# Designing a minibinder against a Streptomyces DUF7674 family protein

How can a small helical protein grip a surface where acidic, basic and aromatic side chains lie close together? Polar groups must find partners to replace the water they shed, while rings need nonpolar cover. That is the problem posed by this site on a DUF7674 family protein from Streptomyces.

Target sequence: MVGSSQNGESRSSRPTESALVRGLLWEFFPEQRLEILALEEEEREYALSSGCDPVEVGAYTLTSEVFVQGVLTPLLAAPLLLDEDVAHRCARFLEHLLGSGRPSIREMVSTRVTDHLLGYPENWKKFRKYVGEFLLREVRERQRYYKGPF

Starting binder, 82 residues: MSLEEKLDLLSEDILPYLRGNRGQTEIVRKYVIRALSEGVTAEELKQRVLDYFLPQADSAKAIAWVKKVADKVEEFYREVSG

The two are predicted to dock like this:
């Protein structure tokens, strides 16, 4: 039995990146909860049909499928008025992710969100006025990365 | 057809496997351009593409799609590099 410690072992366990993303999606986008559940079922079915063990849906897959495709892209493609509440929730969700301080989360946001926005410049123009300091810093760093060697 | 036009076709060919992420297709373009400049083998370019994308592939489907992207890039590179 593992004993508790007040200074060497945290009593709260740190969630996996997948659990962190899932939890924030569940909190910030209640309208996506059924989509999260459906994605989790689809991933399990695909893994089994492919001869793989079923696995937890990863942070990259959750962010791409539930957030970028399910929320951010429709928001920015809207032909008339951009939904201000959804835009603010997107920006806050991203600031919470980046505010975790986890390099793995920062890399995931860079490749799934920042690269997507930079790949659609008109969408970035629409979204940037809602963006907090953490994401703005990531966009600037990612633009420098494009200029650097690969 | 110019190299840039061929790279545009490659980008459109792989885009579905990158879930519409055009920033990621631009990164692939840069990998190809750099590989051409360095004169590396198609196998080396493929491995660079896998090394970049596989850490991001956290589902069975995502792994399969990354391998598809890497294969398409390798095939493209063999054609344009001679």
């Amino acid at each position: 039995m593992v004993g508790s410690s007040q200074n060497g072992e945290s009593r709260s366990s740190r969630p996996t990146e997948s659990a962190l993303v899932r939890g924030l999606l569940w909190e910030f986008f209640p309208e996506q909860r059924l989509e999260i559940l459906a994605l989790e079922e689809e991933e399990r079915e695909y893994a089994l049909s492919s001869g793989c063990d079923p696995v937890e849906v990863g942070a990259y897959t959750l962010t791409s499928e539930v957030f970028v495709q399910g929320v951010l892209t429709p928001l920015l493609a809207a032909p008339l008025l951009l939904d201000e509440d959804v835009a603010h929730r997107c920006a806050r969700f991203l600031e919470h992710l980046l505010g975790s301080g986890r390099p793995s989360i920062r890399e995931m946001v860079s490749t799934r969100v920042t690269d997507h926005l930079l790949g659609y410049p008109e969408n970035w123009k629409k979204f940037r006025k809602y963006v907090g300091e953490f994401l703005l810093r990531e966009v600037r760093e990612r633009q420098r990365y494009y200029k650097g060697p690969f | 057809m110019s190299l840039e036009e061929k790279l545009d076709l490659l980008s459109e060919d792989i885009l579905p496997y990158l879930r519409g992420n055009r920033g990621q297709t631009e990164i692939v373009r840069k990998y190809v351009i750099r590989a051409l400049s360095e004169g590396v083998t198609a196998e080396e370019l493929k491995q660079r593409v896998l090394d970049y994308f596989l850490p991001q592939a956290d589902s069975a489907k995502a792994i399969a799609w990354v391998k598809k992207v890497a294969d398409k890039v390798e095939e493209f590179y063999r054609e344009v590099s001679g």

All structures and binding effects here are computed predictions, not measurements. Each mutant is built on the incumbent, the best design so far, and compared with it.

## G20→K/Q56→V

Would G20→K/Q56→V hurt the binder's grip? Yes, it is predicted to weaken binding greatly. Binder loop position 20 keeps its backbone hydrogen bond to target Y120. In helix 3, valine still touches target Y60 but stops packing against T111 and R112, bonding to R112 only through its backbone. Binder Q24 also loses its bond to the target T111 backbone. Either substitution could be responsible.

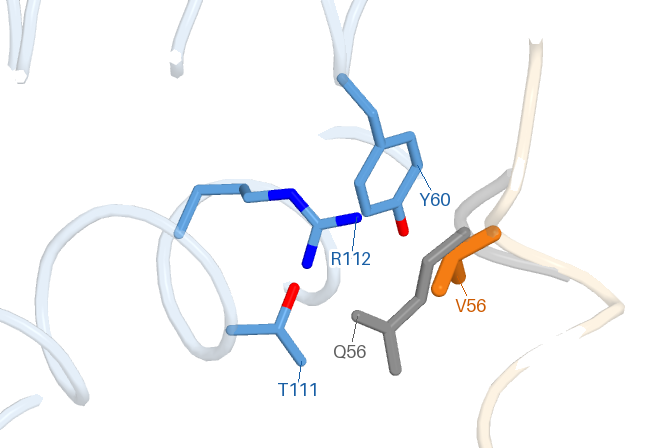
Q56→V beside target Y60, T111 and R112, with the old side chain gray, the new one orange and target residues blue. Only one of the repeated predictions is pictured each time, with dashes for its possible hydrogen bonds; a bond that most other predictions lack is treated as absent in the text.

## N21→L

Imagine the incumbent with only N21→L: how would its affinity compare? Predicted affinity is far lower. The binder's loop asparagine hydrogen-bonds to the backbone of target T111 and H116 and rests against D115 and H116. Leucine is similar in size but cannot make those side-chain bonds, a likely cause, though the mutant yields no reliable bound structure to inspect.

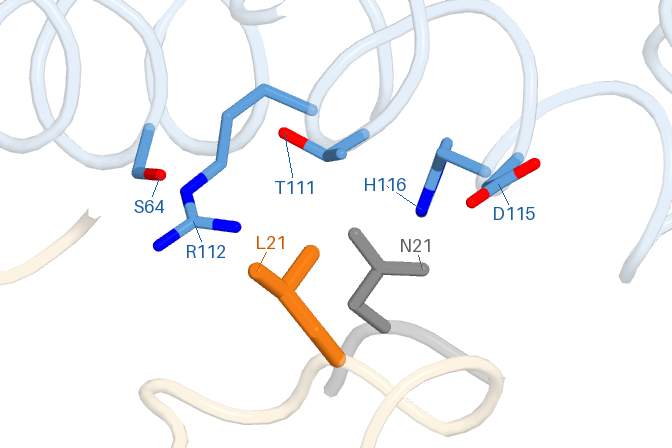
N21→L with target S64, T111, R112, D115 and H116.

## Y31→N

Does Y31→N retain, exceed or fall short of the incumbent's binding? It is predicted to retain it. The tyrosine, in binder helix 2, only grazes target F150, and asparagine makes no lasting contact. Binder R34 also lets go of F150, suggesting that this edge of the interface contributes little.

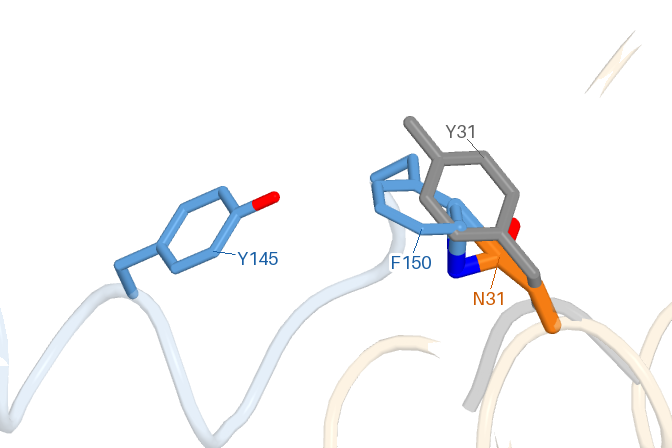
Y31→N near target Y145 and F150.

## A62→E

Is A62→E a gain or a loss for binding? It is a predicted gain. Alanine in binder helix 4 has no steady partner, whereas glutamate reaches target R112 and forms a salt bridge, the probable source of the improvement. Binder Q56 trades its side-chain contacts with R112 for a backbone bond, Q24 settles against target D115, and binder R19 now lies near the like-charged R112. This mutant becomes the incumbent.

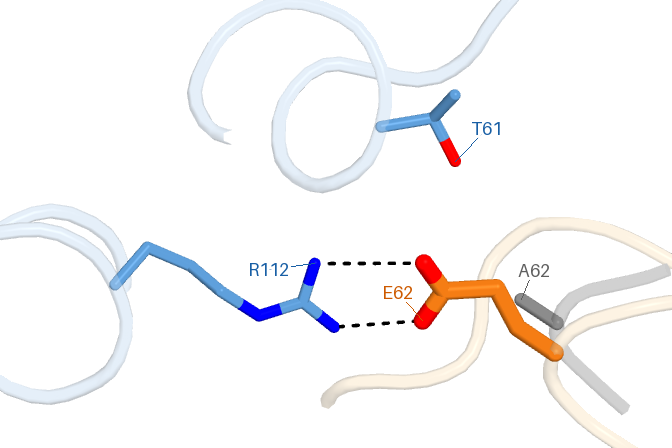
A62→E with target T61 and R112.

## K30→H/A60→G

If K30→H/A60→G were the only difference, would binding remain the same? Yes, roughly, as modelled. Histidine in binder helix 2 keeps lysine's packing on target F150 but not on Y146. Glycine in helix 4 gives up a faint touch on target Y46, and binder R19 gains contact with target S64. The lost contacts seem dispensable, though opposing effects could cancel.

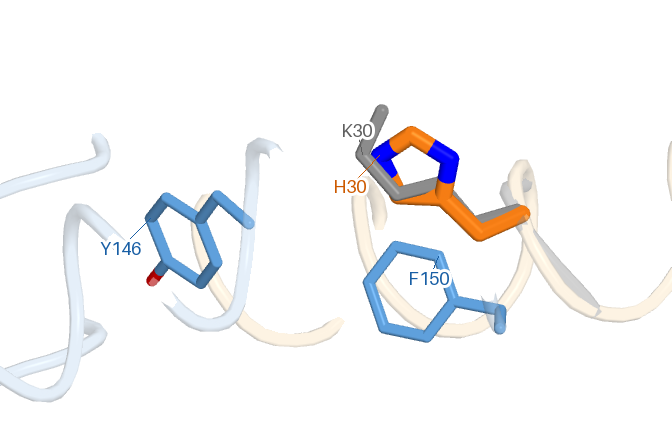
K30→H beside target Y146 and F150.

## N21→Y

Is N21→Y a stronger binder than the incumbent? No, it is predicted to be much weaker. Tyrosine hydrogen-bonds to target S64 and packs against V68, R112 and H116, but abandons asparagine's bonds to the T111 and H116 backbone. Taken with leucine, this suggests that the position needs a compact, precisely placed amide.

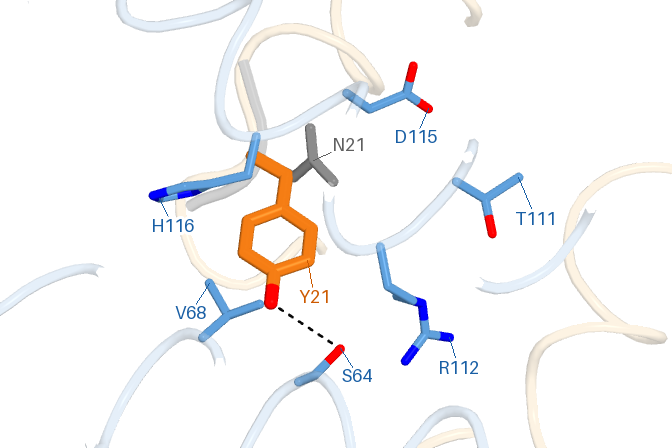
N21→Y among target S64, V68, T111, R112, D115 and H116.

## A60→Q

Would A60→Q loosen the binder's hold? No, binding is expected to hold steady. Glutamine lies against target Y46, which alanine hardly reaches, so extra contact with this ring does not appear to be enough in itself.

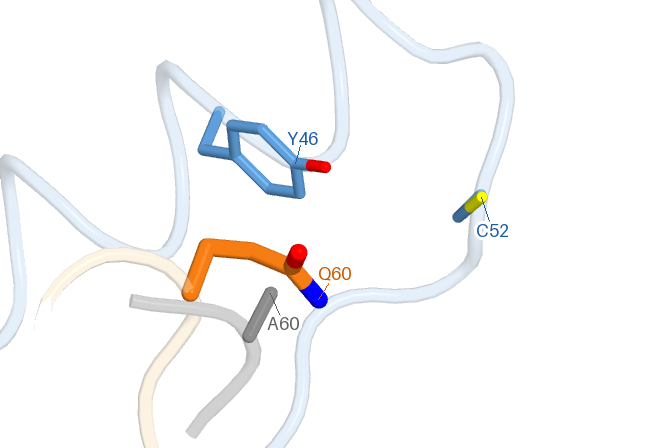
A60→Q near target Y46 and C52.

## R19→Q/A60→P

Picture the incumbent with R19→Q/A60→P: how would its affinity compare? Predicted affinity is higher. At binder loop position 19, a salt bridge to target E65 gives way to a hydrogen bond with Q69, and the positive charge near target R112 disappears. Proline packs on target Y46 and may steady the start of helix 4. Binder E62 gains a bond to target T61, although it now sits near the like-charged E65. Neither substitution is tried alone, so the credit stays with the pair, and both are carried forward.

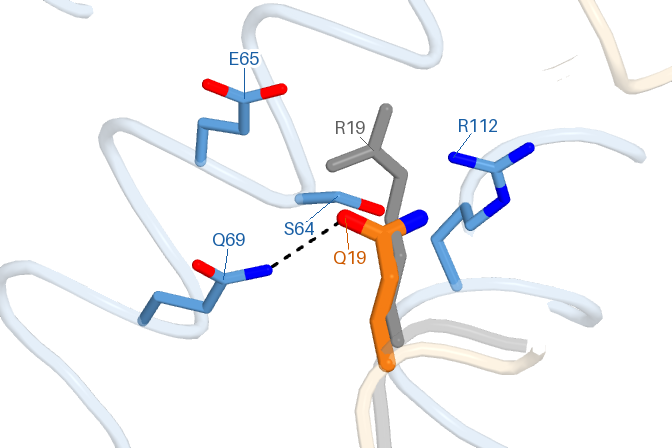
R19→Q with target S64, E65, Q69 and R112.

## R34→Q

Does R34→Q match, surpass or trail the incumbent? It matches it in the prediction. Arginine in binder helix 2 packs on target F150 and bonds to its backbone, while glutamine does neither. F150 ends the target chain, where contacts may be too mobile to count for much.

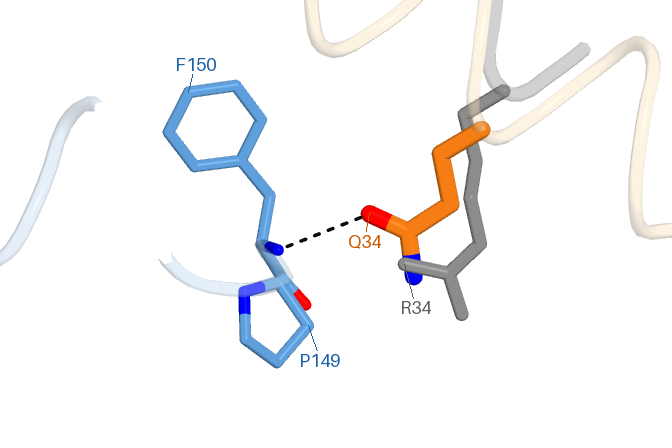
R34→Q near target P149 and F150.

## Q24→D

Would you call Q24→D a gain or a loss? The prediction is a heavy loss. Glutamine, early in binder helix 2, hydrogen-bonds to target D115 and packs against it. Aspartate is shorter, cannot donate that bond and would bring one negative charge toward another. This is an inference, since no dependable bound arrangement emerges.

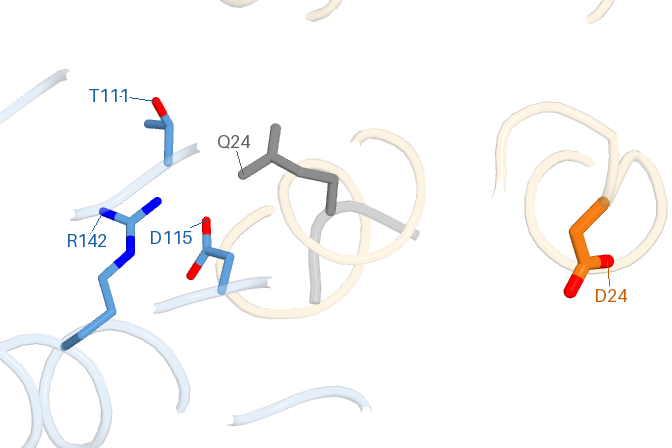
Q24→D laid onto the earlier design's pose, with target T111, D115 and R142.

## Q24→F

With Q24→F as the only change, would binding stay the same? No, it is predicted to fall sharply. Phenylalanine packs on target R112 instead of bonding to D115, and the binder shifts. Binder G20 and N21 lose their bonds to target Y120 and T111, respectively, while binder R22, I27 and Y52 find new contacts. Both replacements at position 24 lack a side-chain donor for D115, which probably matters beyond charge alone.

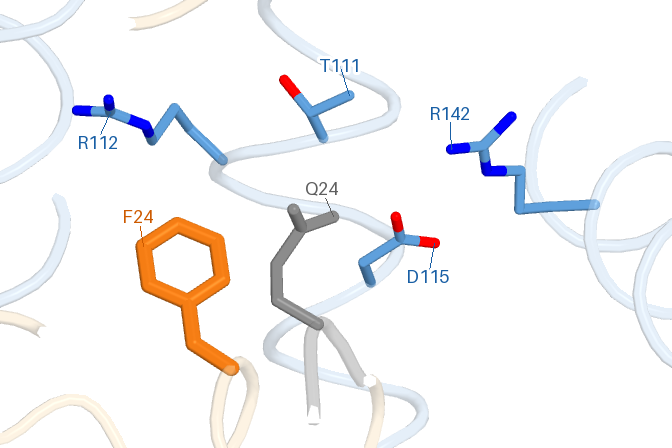
Q24→F with target T111, R112, D115 and R142.

## D58→Y

Does D58→Y bind more strongly than the incumbent? No, far more weakly, according to the prediction. From the loop before helix 4, the binder's aspartate hydrogen-bonds to the backbone of target A59, Y60 and T61 and to the T61 side chain. A carboxylate suits the exposed backbone NH groups at the start of a target helix. Tyrosine merely leans on target Y60, apparently a poor exchange.

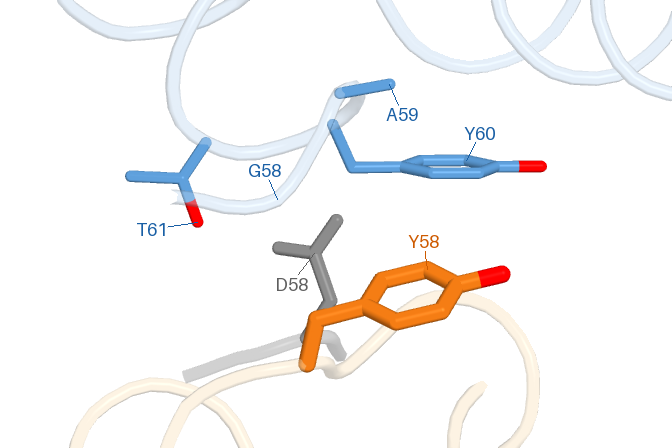
D58→Y against target G58, A59, Y60 and T61.

## L15→P

Would L15→P harm binding? Yes, the predicted weakening is large. Leucine in binder helix 1 only brushes target Y120, and proline has no stable contact. Yet binder N21 loses its hold on target H116 and Q24 its packing on D115, although binder K30 gains a bond to the target Y145 backbone. Proline may distort the helix that positions the binding loop.

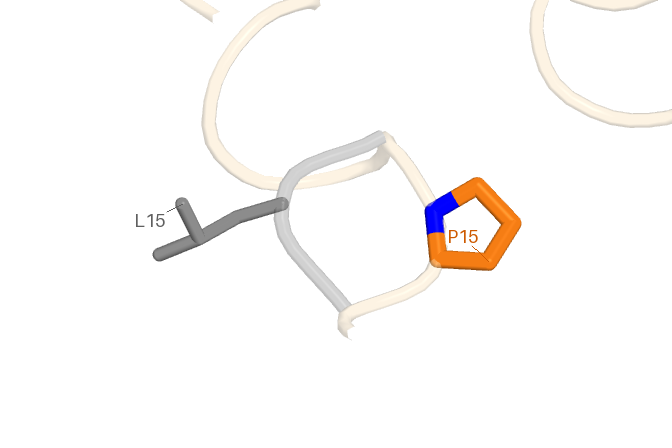
L15→P with the old binder laid onto the new pose and no target residue near enough to draw.

## S59→L

Suppose only S59→L is introduced: what happens to affinity? It is computed to be much lower. The binder's loop serine just touches target T61, and leucine skims E43, V55 and T61. These slight contacts do not explain the drop, but binder E62 loses its salt bridge to target R112. Serine may cap helix 4 and so help aim that glutamate.

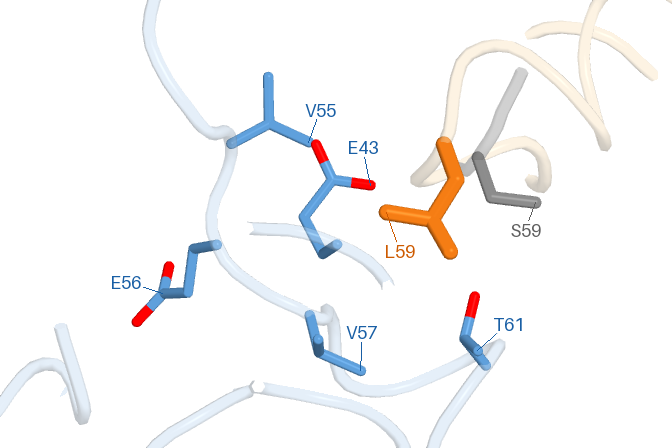
S59→L near target E43, V55, E56, V57 and T61.

## S11→A/R34→Q

Does S11→A/R34→Q keep, exceed or fall below the incumbent's binding? It is expected to keep it. Position 11, in binder helix 1, makes no sustained target contact either way. Q34 packs on target F150 this time, without arginine's hydrogen bond, and binder K30 gains a bond to the target Y145 backbone. Both positions appear tolerant.

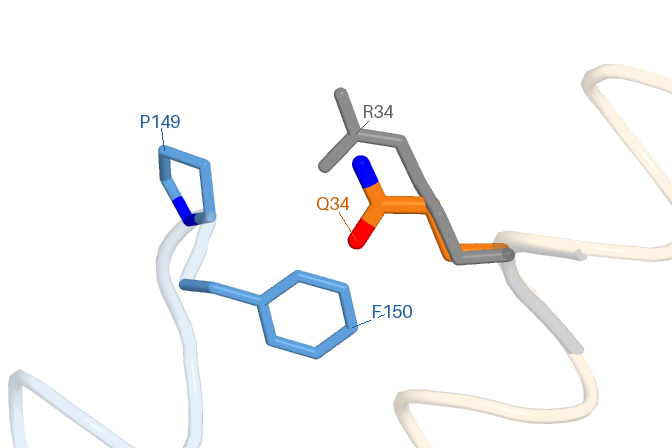
R34→Q beside target P149 and F150.

## E62→P

Is E62→P a step forward or back? It is a large predicted step back. Proline scarcely touches target T61, giving up glutamate's bond to it and the salt bridge to R112. Binder K61 loses its salt bridge to target E65, and Q24 its packing on D115. New bonds from binder Q19 to E65 and Q56 to R112 seem not to compensate. Proline may also strain helix 4 at this position.

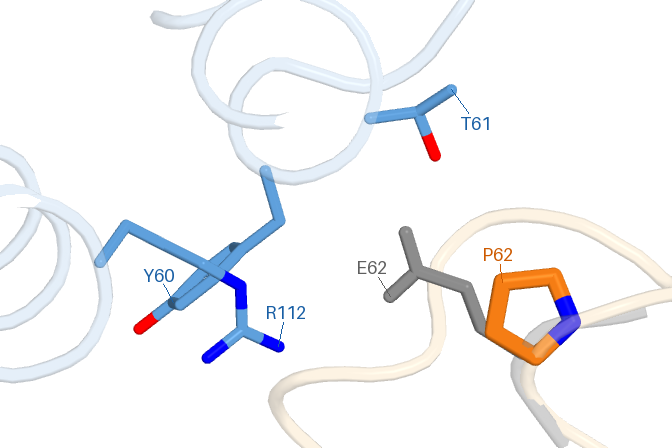
E62→P with target Y60, T61 and R112.

## G23→Y

If G23→Y were the sole difference, would binding be unchanged? No, it is modelled to decrease greatly. Glycine in binder helix 2 makes a backbone-to-backbone hydrogen bond with target D115. Tyrosine packs on target D115, L118, R142 and Y146 and bonds to the R142 and Y146 backbone, but the original bond disappears, as does binder N21's hold on target H116. The bulk probably prevents a close approach.

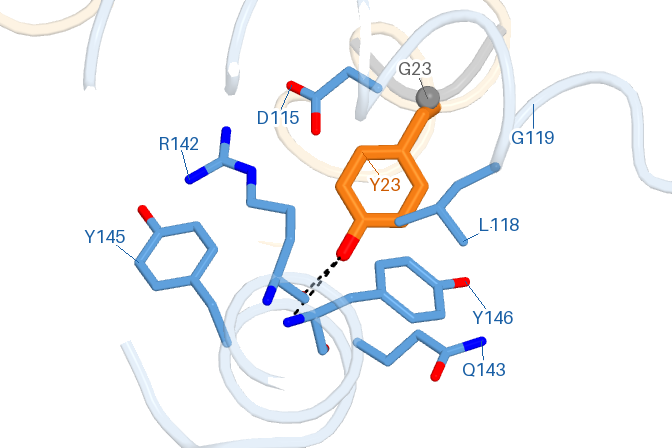
G23→Y among target D115, L118, G119, R142, Q143, Y145 and Y146.

## I27→D

Is I27→D the stronger binder? No, it is predicted to be weaker. Isoleucine in binder helix 2 nestles against target Y145, Y146 and F150. Aspartate exchanges this for a salt bridge to target R142, but sits near the like-charged D115. Binder Q24 loses its contacts with D115, and R34 its bond to F150. Nonpolar cover seems to suit these rings better.

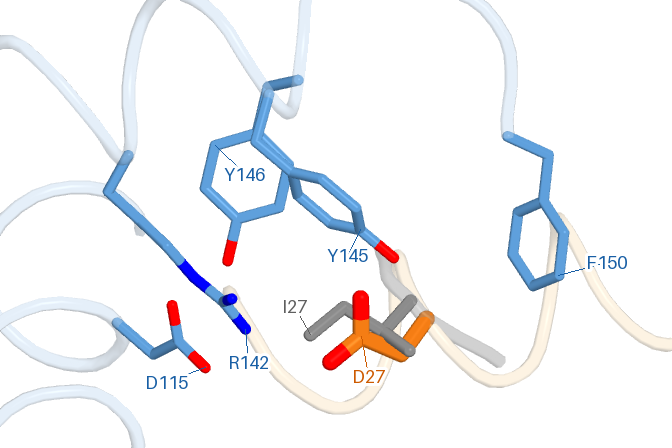
I27→D with target D115, R142, Y145, Y146 and F150.

## R34→Q/Y52→E

Would R34→Q/Y52→E weaken the binder's grip? No, predicted binding stays about level. Glutamine lets go of target F150, and glutamate in binder helix 3 loses tyrosine's hydrogen bond to target R142 without forming a salt bridge. Binder K30 swaps packing on target Y146 for a bond to the Y145 backbone. Since R34→Q alone is neutral, Y52 also looks replaceable.

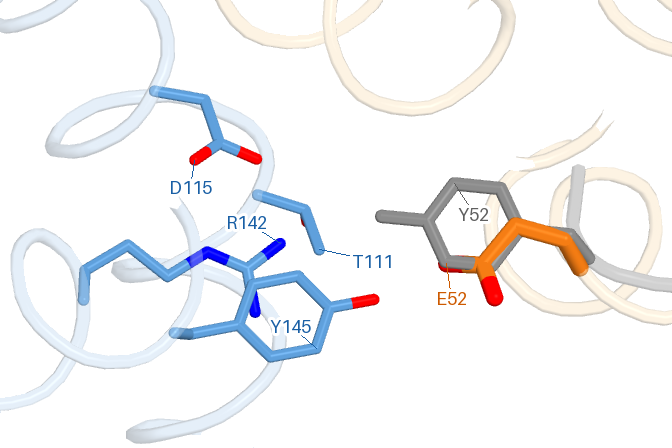
Y52→E near target T111, D115, R142 and Y145.

## The best design: R19→Q/A60→P/A62→E

Which design comes out on top? The one carrying R19→Q/A60→P/A62→E is predicted to bind far better than the start, with a confidently modelled interface.

Final sequence: MSLEEKLDLLSEDILPYLQGNRGQTEIVRKYVIRALSEGVTAEELKQRVLDYFLPQADSPKEIAWVKKVADKVEEFYREVSG

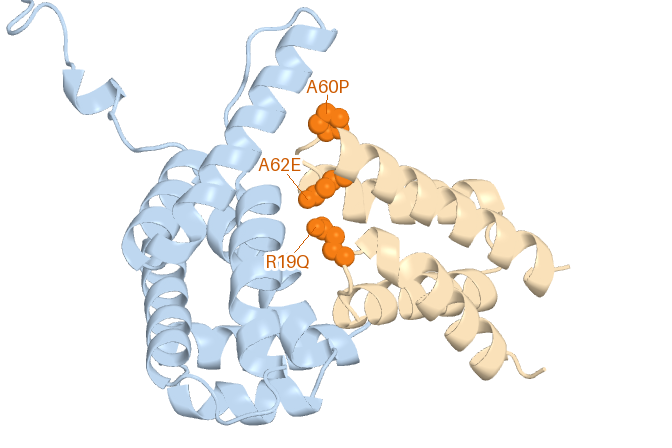
The whole final complex, with the target pale blue, the binder pale orange and side chains that differ from the start as orange spheres.

## What does this target want from a binder?

The predictions favor small, well-placed polar groups at the heart of the interface. Binder N21 bonds to the target T111 and H116 backbone, G23 leaves room to approach target D115, and Q24 offers that aspartate a donor. Binder D58 meets the backbone of target residues 59 to 61, E62 pairs with target R112, and nonpolar I27 covers the target's aromatic cluster. Binder Q19 and P60 are favored together, and G20 and Q56 are best kept, since replacing both is costly.

Binder positions 11, 30, 31, 34, 52 and 60 appear to allow some variation. The predictions disfavor bulky or hydrophobic replacements at binder positions 21, 23, 24, 58 and 59, negative charge close to target D115, and proline at binder positions 15 or 62, even when a substitution brings new contacts of its own.